# Nanobody design against a Gemella YopX domain protein

The surface covered by this nanobody (VHH) spans several strands, their neighboring loops and a short helix of a YopX protein domain-containing protein from Gemella. It mixes charged, polar and hydrophobic side chains. All structures and binding effects here are computed predictions, not measurements.

Target sequence: MLPPKIYVKDRKKVYDVECLNFDNKTVGFHDKHGFLYLFNFEEVIFMENTGFKDKNGNNIYEGDIVKCHNKYSEIRKNVMGEYYLGYRGLVEEDLWFTNTISEVVGNIFENDFKF

Starting nanobody: QVQLQESGGGLVQAGGSLRLSCAASGSTSSIGSMGWYRQAPGKEREQVAGIFSRGYTAYADSVKGRFTISRDNDTVYLQMNSLKPEDTAVYYCAAKTRLVSEYEKSELYWGQGTQVTVSS

Computed backbone of the complex, before any changes:
Amino acid sequence: MLPPKIYVKDRKKVYDVECLNFDNKTVGFHDKHGFLYLFNFEEVIFMENTGFKDKNGNNIYEGDIVKCHNKYSEIRKNVMGEYYLGYRGLVEEDLWFTNTISEVVGNIFENDFKF
Amino acid sequence: QVQLQESGGGLVQAGGSLRLSCAASGSTSSIGSMGWYRQAPGKEREQVAGIFSRGYTAYADSVKGRFTISRDNDTVYLQMNSLKPEDTAVYYCAAKTRLVSEYEKSELYWGQGTQVTVSS
Repeated sequence: MLPPKIYVKDRKKVYDVECLNFDNKTVGFHDKHGFLYLFNFEEVIFMENTGFKDKNGNNIYEGDIVKCHNKYSEIRKNVMGEYYLGYRGLVEEDLWFTNTISEVVGNIFENDFKF
Repeated sequence: QVQLQESGGGLVQAGGSLRLSCAASGSTSSIGSMGWYRQAPGKEREQVAGIFSRGYTAYADSVKGRFTISRDNDTVYLQMNSLKPEDTAVYYCAAKTRLVSEYEKSELYWGQGTQVTVSS
């Protein structure tokens, strides 16, 4: 399983996951000073790693906002598990193949994009 | 339900050209995107070029300016110019069915591959 990101609801911020404990249902990261911060699963929203990289080599996560051909799209997953670029509530394009011309520019939790 | 057949591979000297073709047959009306991947010995399969349902194209940085993908109905082509020894690989055609709803699974089909060997 590739490491996800988390949106921490009380902080309104997205973090890279550094530790994940399924027995305790906790997830966390270290700050720049080395202090560990842990959250219960209900305190966060997980952003699944899609397994694709953008044109700059950055990992693409569910909930990311990507720029592709001068459009901003949300990375979404359908009920069958397929990742896609969502635009104005519609499937714009499959993430397969299009990831190489896409650039991650933000995410739906920290950025106010209209779709 | 989709079959892909590659052709056009072979042995070529550095600086030469090859044109790969991939013909799709079967239930081809559902195909949205087509592309080319390659795999050299001991390396992971990598994307080379893609052509998407809306006609956009994409290329790996290592082939930009040298390779051109094009599509005529259910046949996709890869024109490979200024070939280098590092282009040596098995080239695979791929086709993916169009994703049209929240409740459908897109299918990915692969050809059997065609060898491209570029001698120095």

Residues are numbered sequentially along each chain, not by an antibody scheme. Each trial makes one or more swaps in the template, the best design so far. The first template is the starting nanobody, which the prediction cannot place reliably on the target.

## 1. A58→V and Y103→T

Once A58→V in CDR2 and Y103→T in CDR3 are introduced, the nanobody is predicted to bind more weakly. One swap adds a branched side chain and the other removes an aromatic ring. Neither design has a dependable pose, so contacts cannot explain the drop. The template stays.

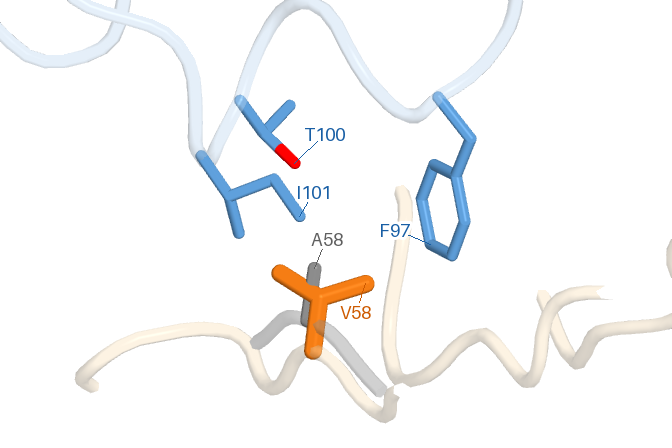
A58→V near target F97, T100 and I101, with the old side chain in gray, the new one in orange and target residues in blue. The close-ups each come from a single predicted structure, whose polar contacts are dashed; a bond that most other predictions lack is treated as absent in the text.

## 2. S106→N

S106→N in CDR3 likely makes a poorer binder than the template. Asparagine is polar like serine but takes more room. With the binding position still uncertain, the cause is unclear, and serine is kept.

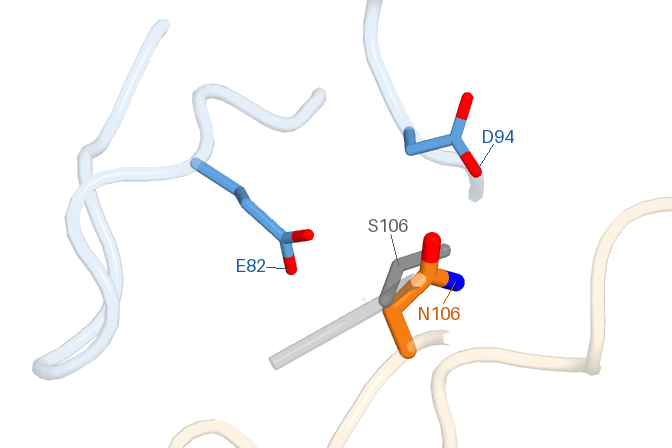
S106→N with target E82 and D94.

## 3. S33→I

With S33→I in CDR1, the binder is predicted to outbind the template. The complex now settles into a well-defined pose, with the isoleucine against target W96 and F97. A branched hydrocarbon plausibly suits these aromatic rings better than a small hydroxyl side chain does. This design becomes the template.

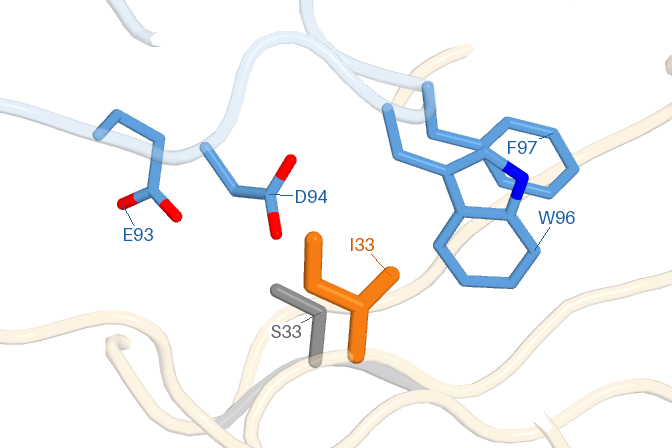
S33→I with target E93, D94, W96 and F97.

## 4. A94→I, S106→G and L108→Y

Once A94→I, S106→G and L108→Y are made in CDR3, predicted binding weakens. Binder positions 94 and 108 both stay against target W96, and the new isoleucine also reaches target F97. Glycine keeps the backbone hydrogen bond that serine made to target E82.

Despite some new contacts elsewhere, binder R54 loses its salt bridge and binder Y56 its hydrogen bond to target E93, while binder L99 leaves target Y84. Extra bulk around the tryptophan may shift the nanobody, though no single swap can be blamed. None is kept.

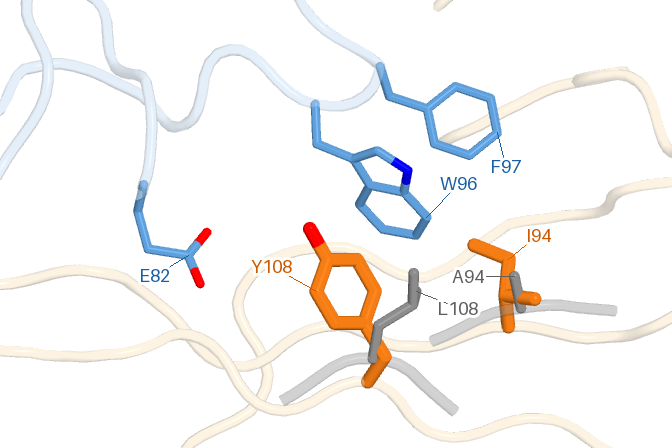
A94→I and L108→Y with target E82, W96 and F97.

## 5. F52→Q, K96→R and Y103→R

F52→Q in CDR2, with K96→R and Y103→R in CDR3, likely gives a far poorer binder. In the template, binder F52 rests against target E93, F97 and T98, and binder Y103 against target V79. Binder K96 forms salt bridges with target E82 and D94 and lies along target W96.

The variant has no reliable pose. Arginine preserves the lysine's charge but changes its shape, and both aromatic rings give way to polar groups. Any of these could be responsible, and all are dropped.

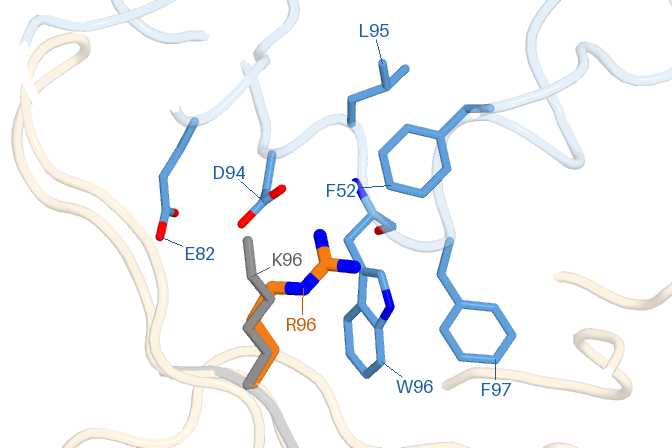
K96→R, with the variant laid onto the earlier design's pose, near target E82, D94, W96 and F97.

## 6. K96→A

With K96→A alone in CDR3, the binder is expected to fall far short of the template, and it can no longer be placed with confidence. Alanine has neither the charge to pair with target E82 and D94 nor the long hydrocarbon stem that lay against target W96. The lysine therefore looks like an anchor, and it stays.

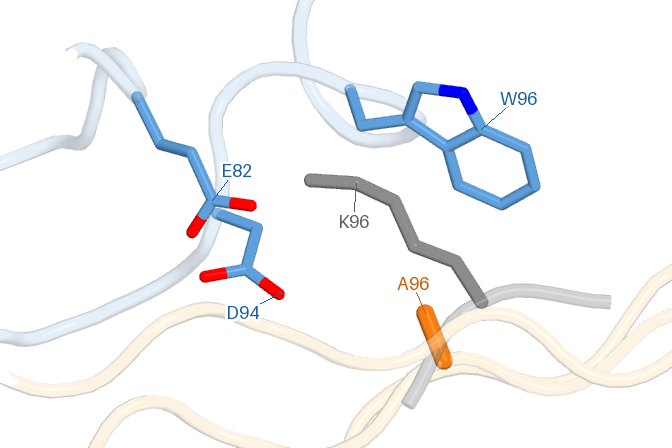
K96→A with target E82, D94 and W96.

## 7. Y56→L and T57→I

Once Y56→L and T57→I enter CDR2, the nanobody becomes a weaker binder in the prediction. The tyrosine touched target H69, E93 and I101 and hydrogen-bonded to E93. Leucine still meets H69 and E93 but loses the bond and the reach to I101. Binder position 57 only grazes target I101 with either side chain.

Binder F52 also slips off target E93, while binder I33 picks up target D94. Leucine may cover this area less well than a broad ring, although its effect is not isolated. The template is unchanged.

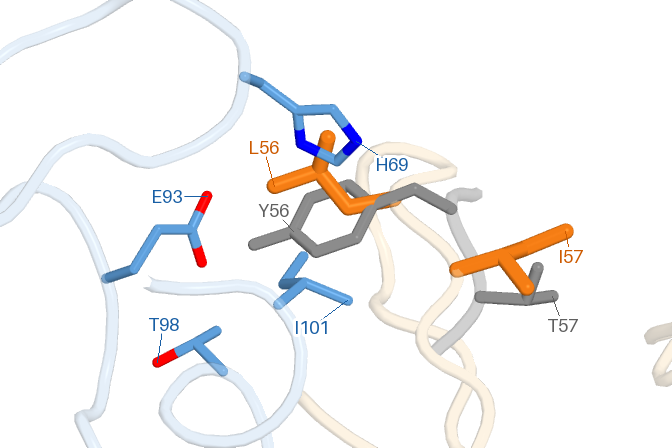
Y56→L and T57→I with target H69, E93, T98 and I101.

## 8. Y59→F, L99→D and Y103→F

Y59→F in CDR2, plus L99→D and Y103→F in CDR3, likely yields a much poorer binder. Before the swaps, binder Y59 skims target T100, binder Y103 meets target V79, and binder L99 lies against target E82, Y84 and D94. Afterward the pose is uncertain.

Each tyrosine loses only its hydroxyl, whereas aspartate brings a negative charge beside acidic target residues. Repulsion is a plausible but unproven cause. The swaps are discarded.

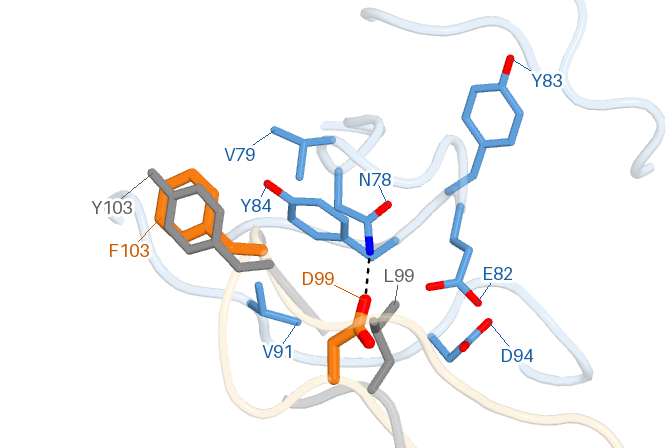
L99→D and Y103→F with target V79, E82, Y84 and D94.

## 9. Y56→S and A58→M

With Y56→S and A58→M in CDR2, the binder is predicted to underperform the template by a wide margin. No dependable pose remains. Serine is probably too short to replace the tyrosine's contacts with target H69, E93 and I101. Methionine may also crowd a spot where alanine already touched target I101. Neither is carried forward.

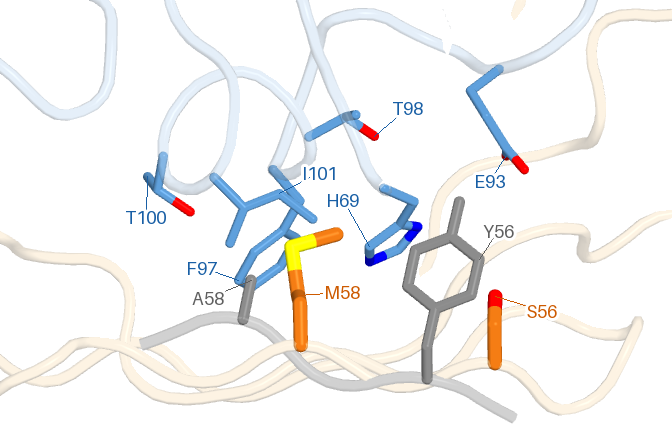
A58→M and Y56→S with target H69, E93, F97 and I101.

## 10. Y56→W and E104→S

Once Y56→W in CDR2 and E104→S in CDR3 are introduced, predicted binding becomes much tighter. Tryptophan keeps the contacts with target H69 and E93 and extends to target C68. It gives up target I101 and the hydrogen bond to E93, so that bond appears dispensable.

Binder E104 only brushed target N78 and M80. With serine there, the backbones of binder S104 and S101 both hydrogen-bond to target N78. The broader ring and a more closely seated CDR3 may both contribute, and the pair enters the template.

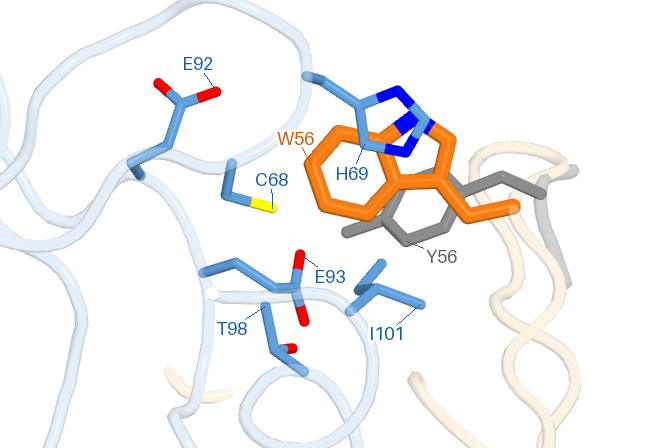
Y56→W with target C68, H69, E93 and I101.

## 11. F52→R

F52→R in CDR2 likely makes a poorer binder than the template. Arginine forms a salt bridge with target E93 but abandons the phenylalanine's contacts with target F97 and T98. Nearby, binder R54 loses its salt bridges to target E92 and E93 and its hydrogen bond to the E92 backbone.

The arginines may be competing for one acidic patch. New contacts from binder W56 to target F97 and binder S106 to target E82 evidently do not compensate, so phenylalanine stays.

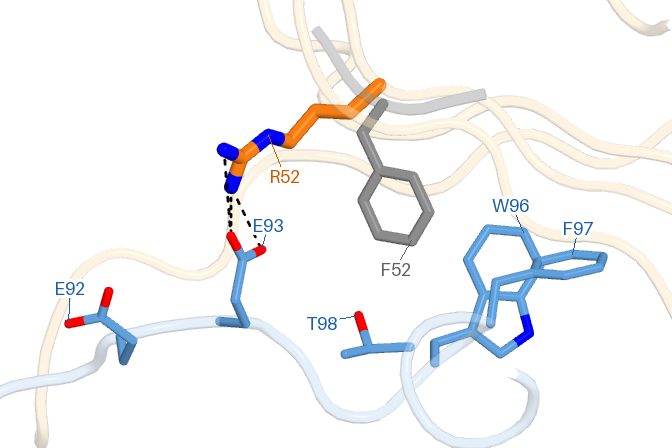
F52→R with target E92, E93, F97 and T98.

## 12. F52→W, A58→G and S106→G

With F52→W and A58→G in CDR2 and S106→G in CDR3, the binder is expected to outbind the template. Tryptophan retains target E93, F97 and T98, reaches target I101 and adds a hydrogen bond to T98, as its ring NH allows. Binder G58, like the alanine before it, has only glancing contact with the helix and may leave room for the larger ring. Binder G106 preserves the backbone bond to target E82.

Binder Q47 now touches target T100, binder W56 meets target I101, and binder E102 replaces L99 against target Y84. The credit cannot be divided among the swaps, and all three join the template.

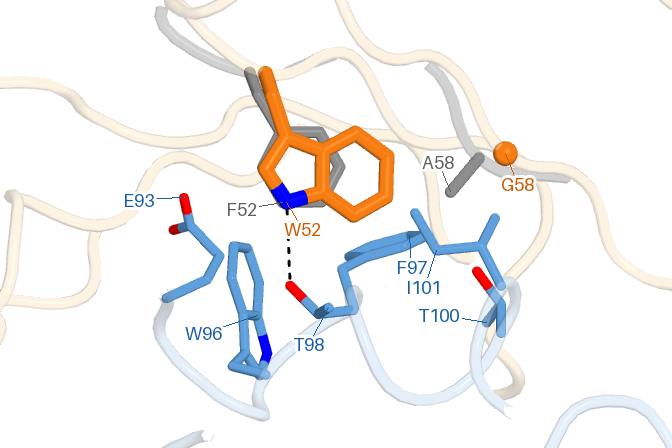
F52→W and A58→G with target E93, F97, T98, T100 and I101.

## 13. G35→D and Y103→A

Once G35→D in CDR1 and Y103→A in CDR3 are made, the nanobody is predicted to bind far more weakly, and its pose becomes unreliable. The glycine sat at the edge of target F97, where aspartate could bury a charge against an aromatic ring. Alanine removes the ring that met target V79. Either could be costly, and the template stands.

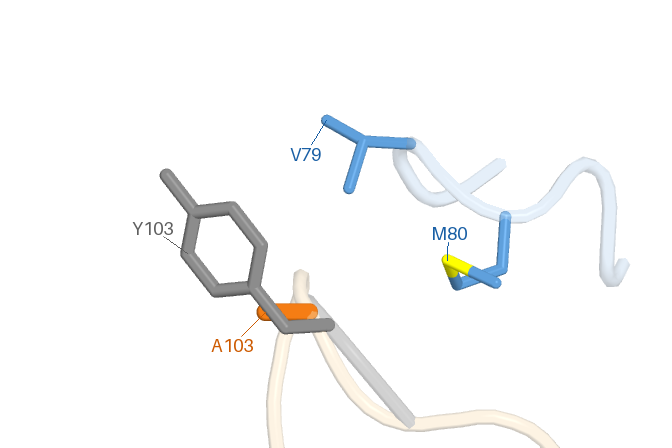
Y103→A with target V79 and M80.

## 14. Y59→A

Y59→A in CDR2 leaves the binder likely on par with the template. The tyrosine merely skimmed target T100, and alanine makes no consistent contact. This position seems to add little to the interface. With no clear gain, the template keeps its tyrosine.

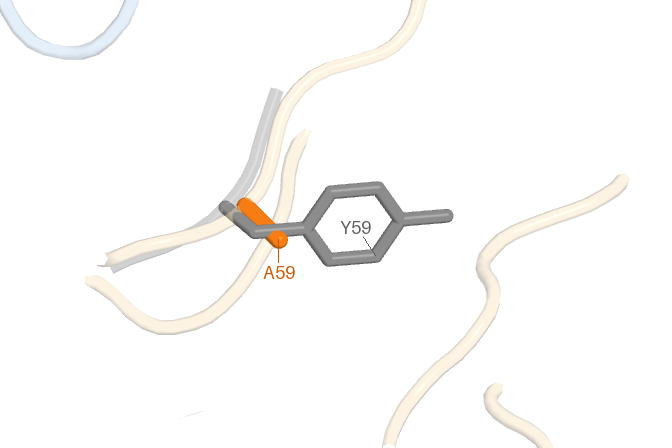
Y59→A, with no target residue close enough to be drawn.

## 15. G35→L and R54→Q

With G35→L in CDR1 and R54→Q in CDR2, the binder is predicted to fall well behind the template. Glutamine hydrogen-bonds to target E93 and removes a positive charge from near target K71. However, it forfeits the arginine's salt bridges to target E92 and E93 and its bond to the E92 backbone.

Leucine presses against target W96 and F97, but binder Y37 loses its hydrogen bond to W96 and binder A94 loses contact with that ring. Binder Q47 also loses its bond to target N99. Crowding and lost charge pairing could both matter, and neither swap is kept.

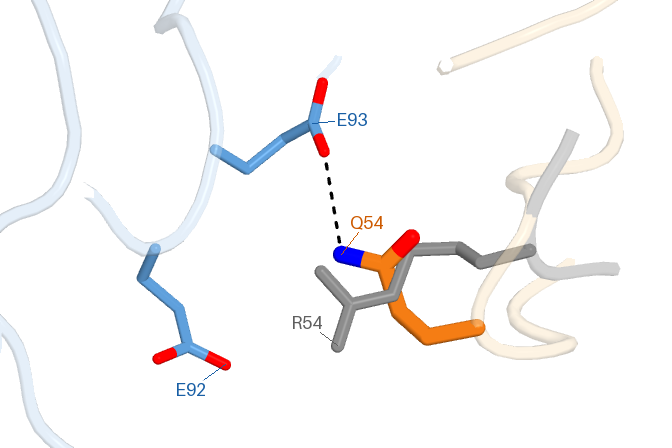
R54→Q with target E92 and E93.

## 16. I33→S and W56→F

Once I33→S in CDR1 and W56→F in CDR2 are introduced, modelled binding weakens. Serine still touches target W96, with less hydrophobic surface to offer. Phenylalanine keeps target H69 but no longer reaches C68, E93 or I101.

Binder S53 gains a hydrogen bond to target E93, while binder Q47, W52 and R54 each lose some contact. The result fits a preference for the larger side chains at both swapped positions, and the template retains them.

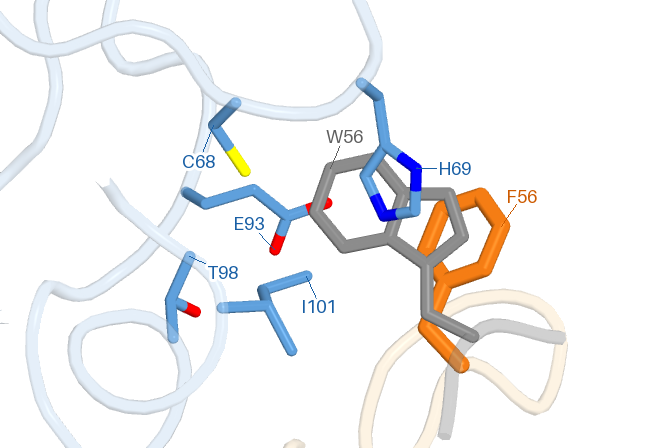
W56→F with target C68, H69, E93 and I101.

## 17. R54→Y, L99→Y and Y103→I

R54→Y in CDR2, with L99→Y and Y103→I in CDR3, likely gives a far poorer binder, with no trustworthy pose. Tyrosine cannot replace the salt bridges from binder R54 to target E92 and E93. It may also be too bulky where binder L99 fitted against target E82 and D94, and isoleucine changes the shape presented to target V79. These effects cannot be separated, and the swaps are dropped.

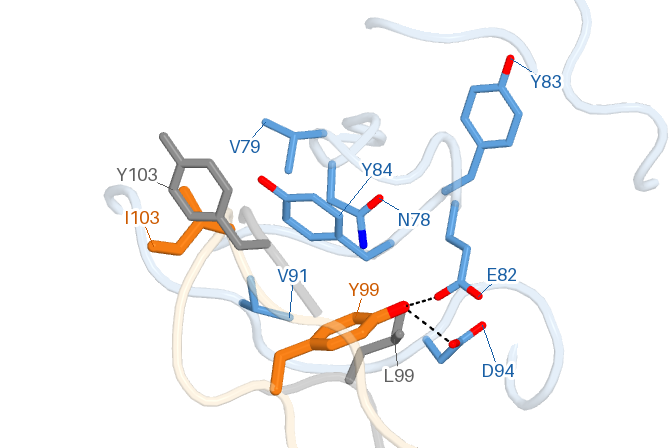
L99→Y and Y103→I with target V79, E82, Y84 and D94.

## The resulting design

The best design comes from trial 12 and carries S33→I, F52→W, Y56→W, A58→G, E104→S and S106→G. It has a confidently modelled interface and is predicted to bind far better than the starting nanobody.

Final sequence: QVQLQESGGGLVQAGGSLRLSCAASGSTSSIGIMGWYRQAPGKEREQVAGIWSRGWTGYADSVKGRFTISRDNDTVYLQMNSLKPEDTAVYYCAAKTRLVSEYSKGELYWGQGTQVTVSS

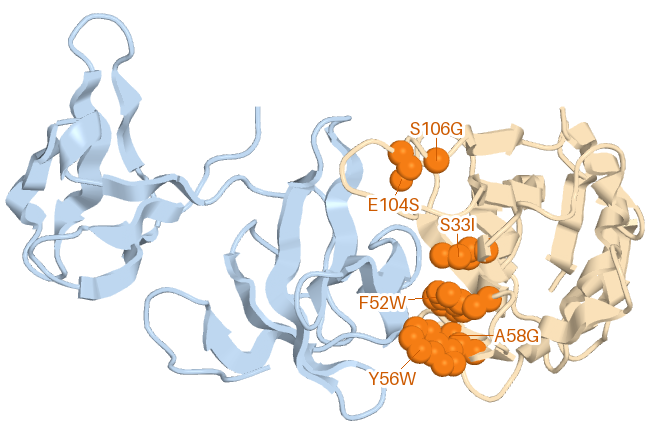
The final complex, with the target in pale blue, the binder in pale orange and side chains that differ from the start as orange spheres.

## What this target wants from a binder

The predictions favor close hydrophobic cover for target W96 and F97. Binder I33, A94 and L108 surround the tryptophan, helped by framework Y37, while framework Q47 meets F97. Designs with tryptophans at binder 52 and 56 do best, covering target C68, H69, E93 and the helix at T98 and I101.

They also favor well-placed positive charge: binder K96 against target E82 and D94, the clearest single requirement, and probably binder R54 against target E92 and E93. CDR3 follows target N78 to E82 with backbone hydrogen bonds, using small residues at binder 104 and 106, while binder E102 pairs with target R76 and binder K105 with target E82.

The predictions argue against removing binder K96 or putting arginine at binder 52. More tentatively, since these swaps came in groups, they disfavor smaller side chains at binder 56, extra bulk at 35, 58, 94 or 108, aspartate at 35 or 99, and replacing Y103. Binder position 59 appears tolerant of change.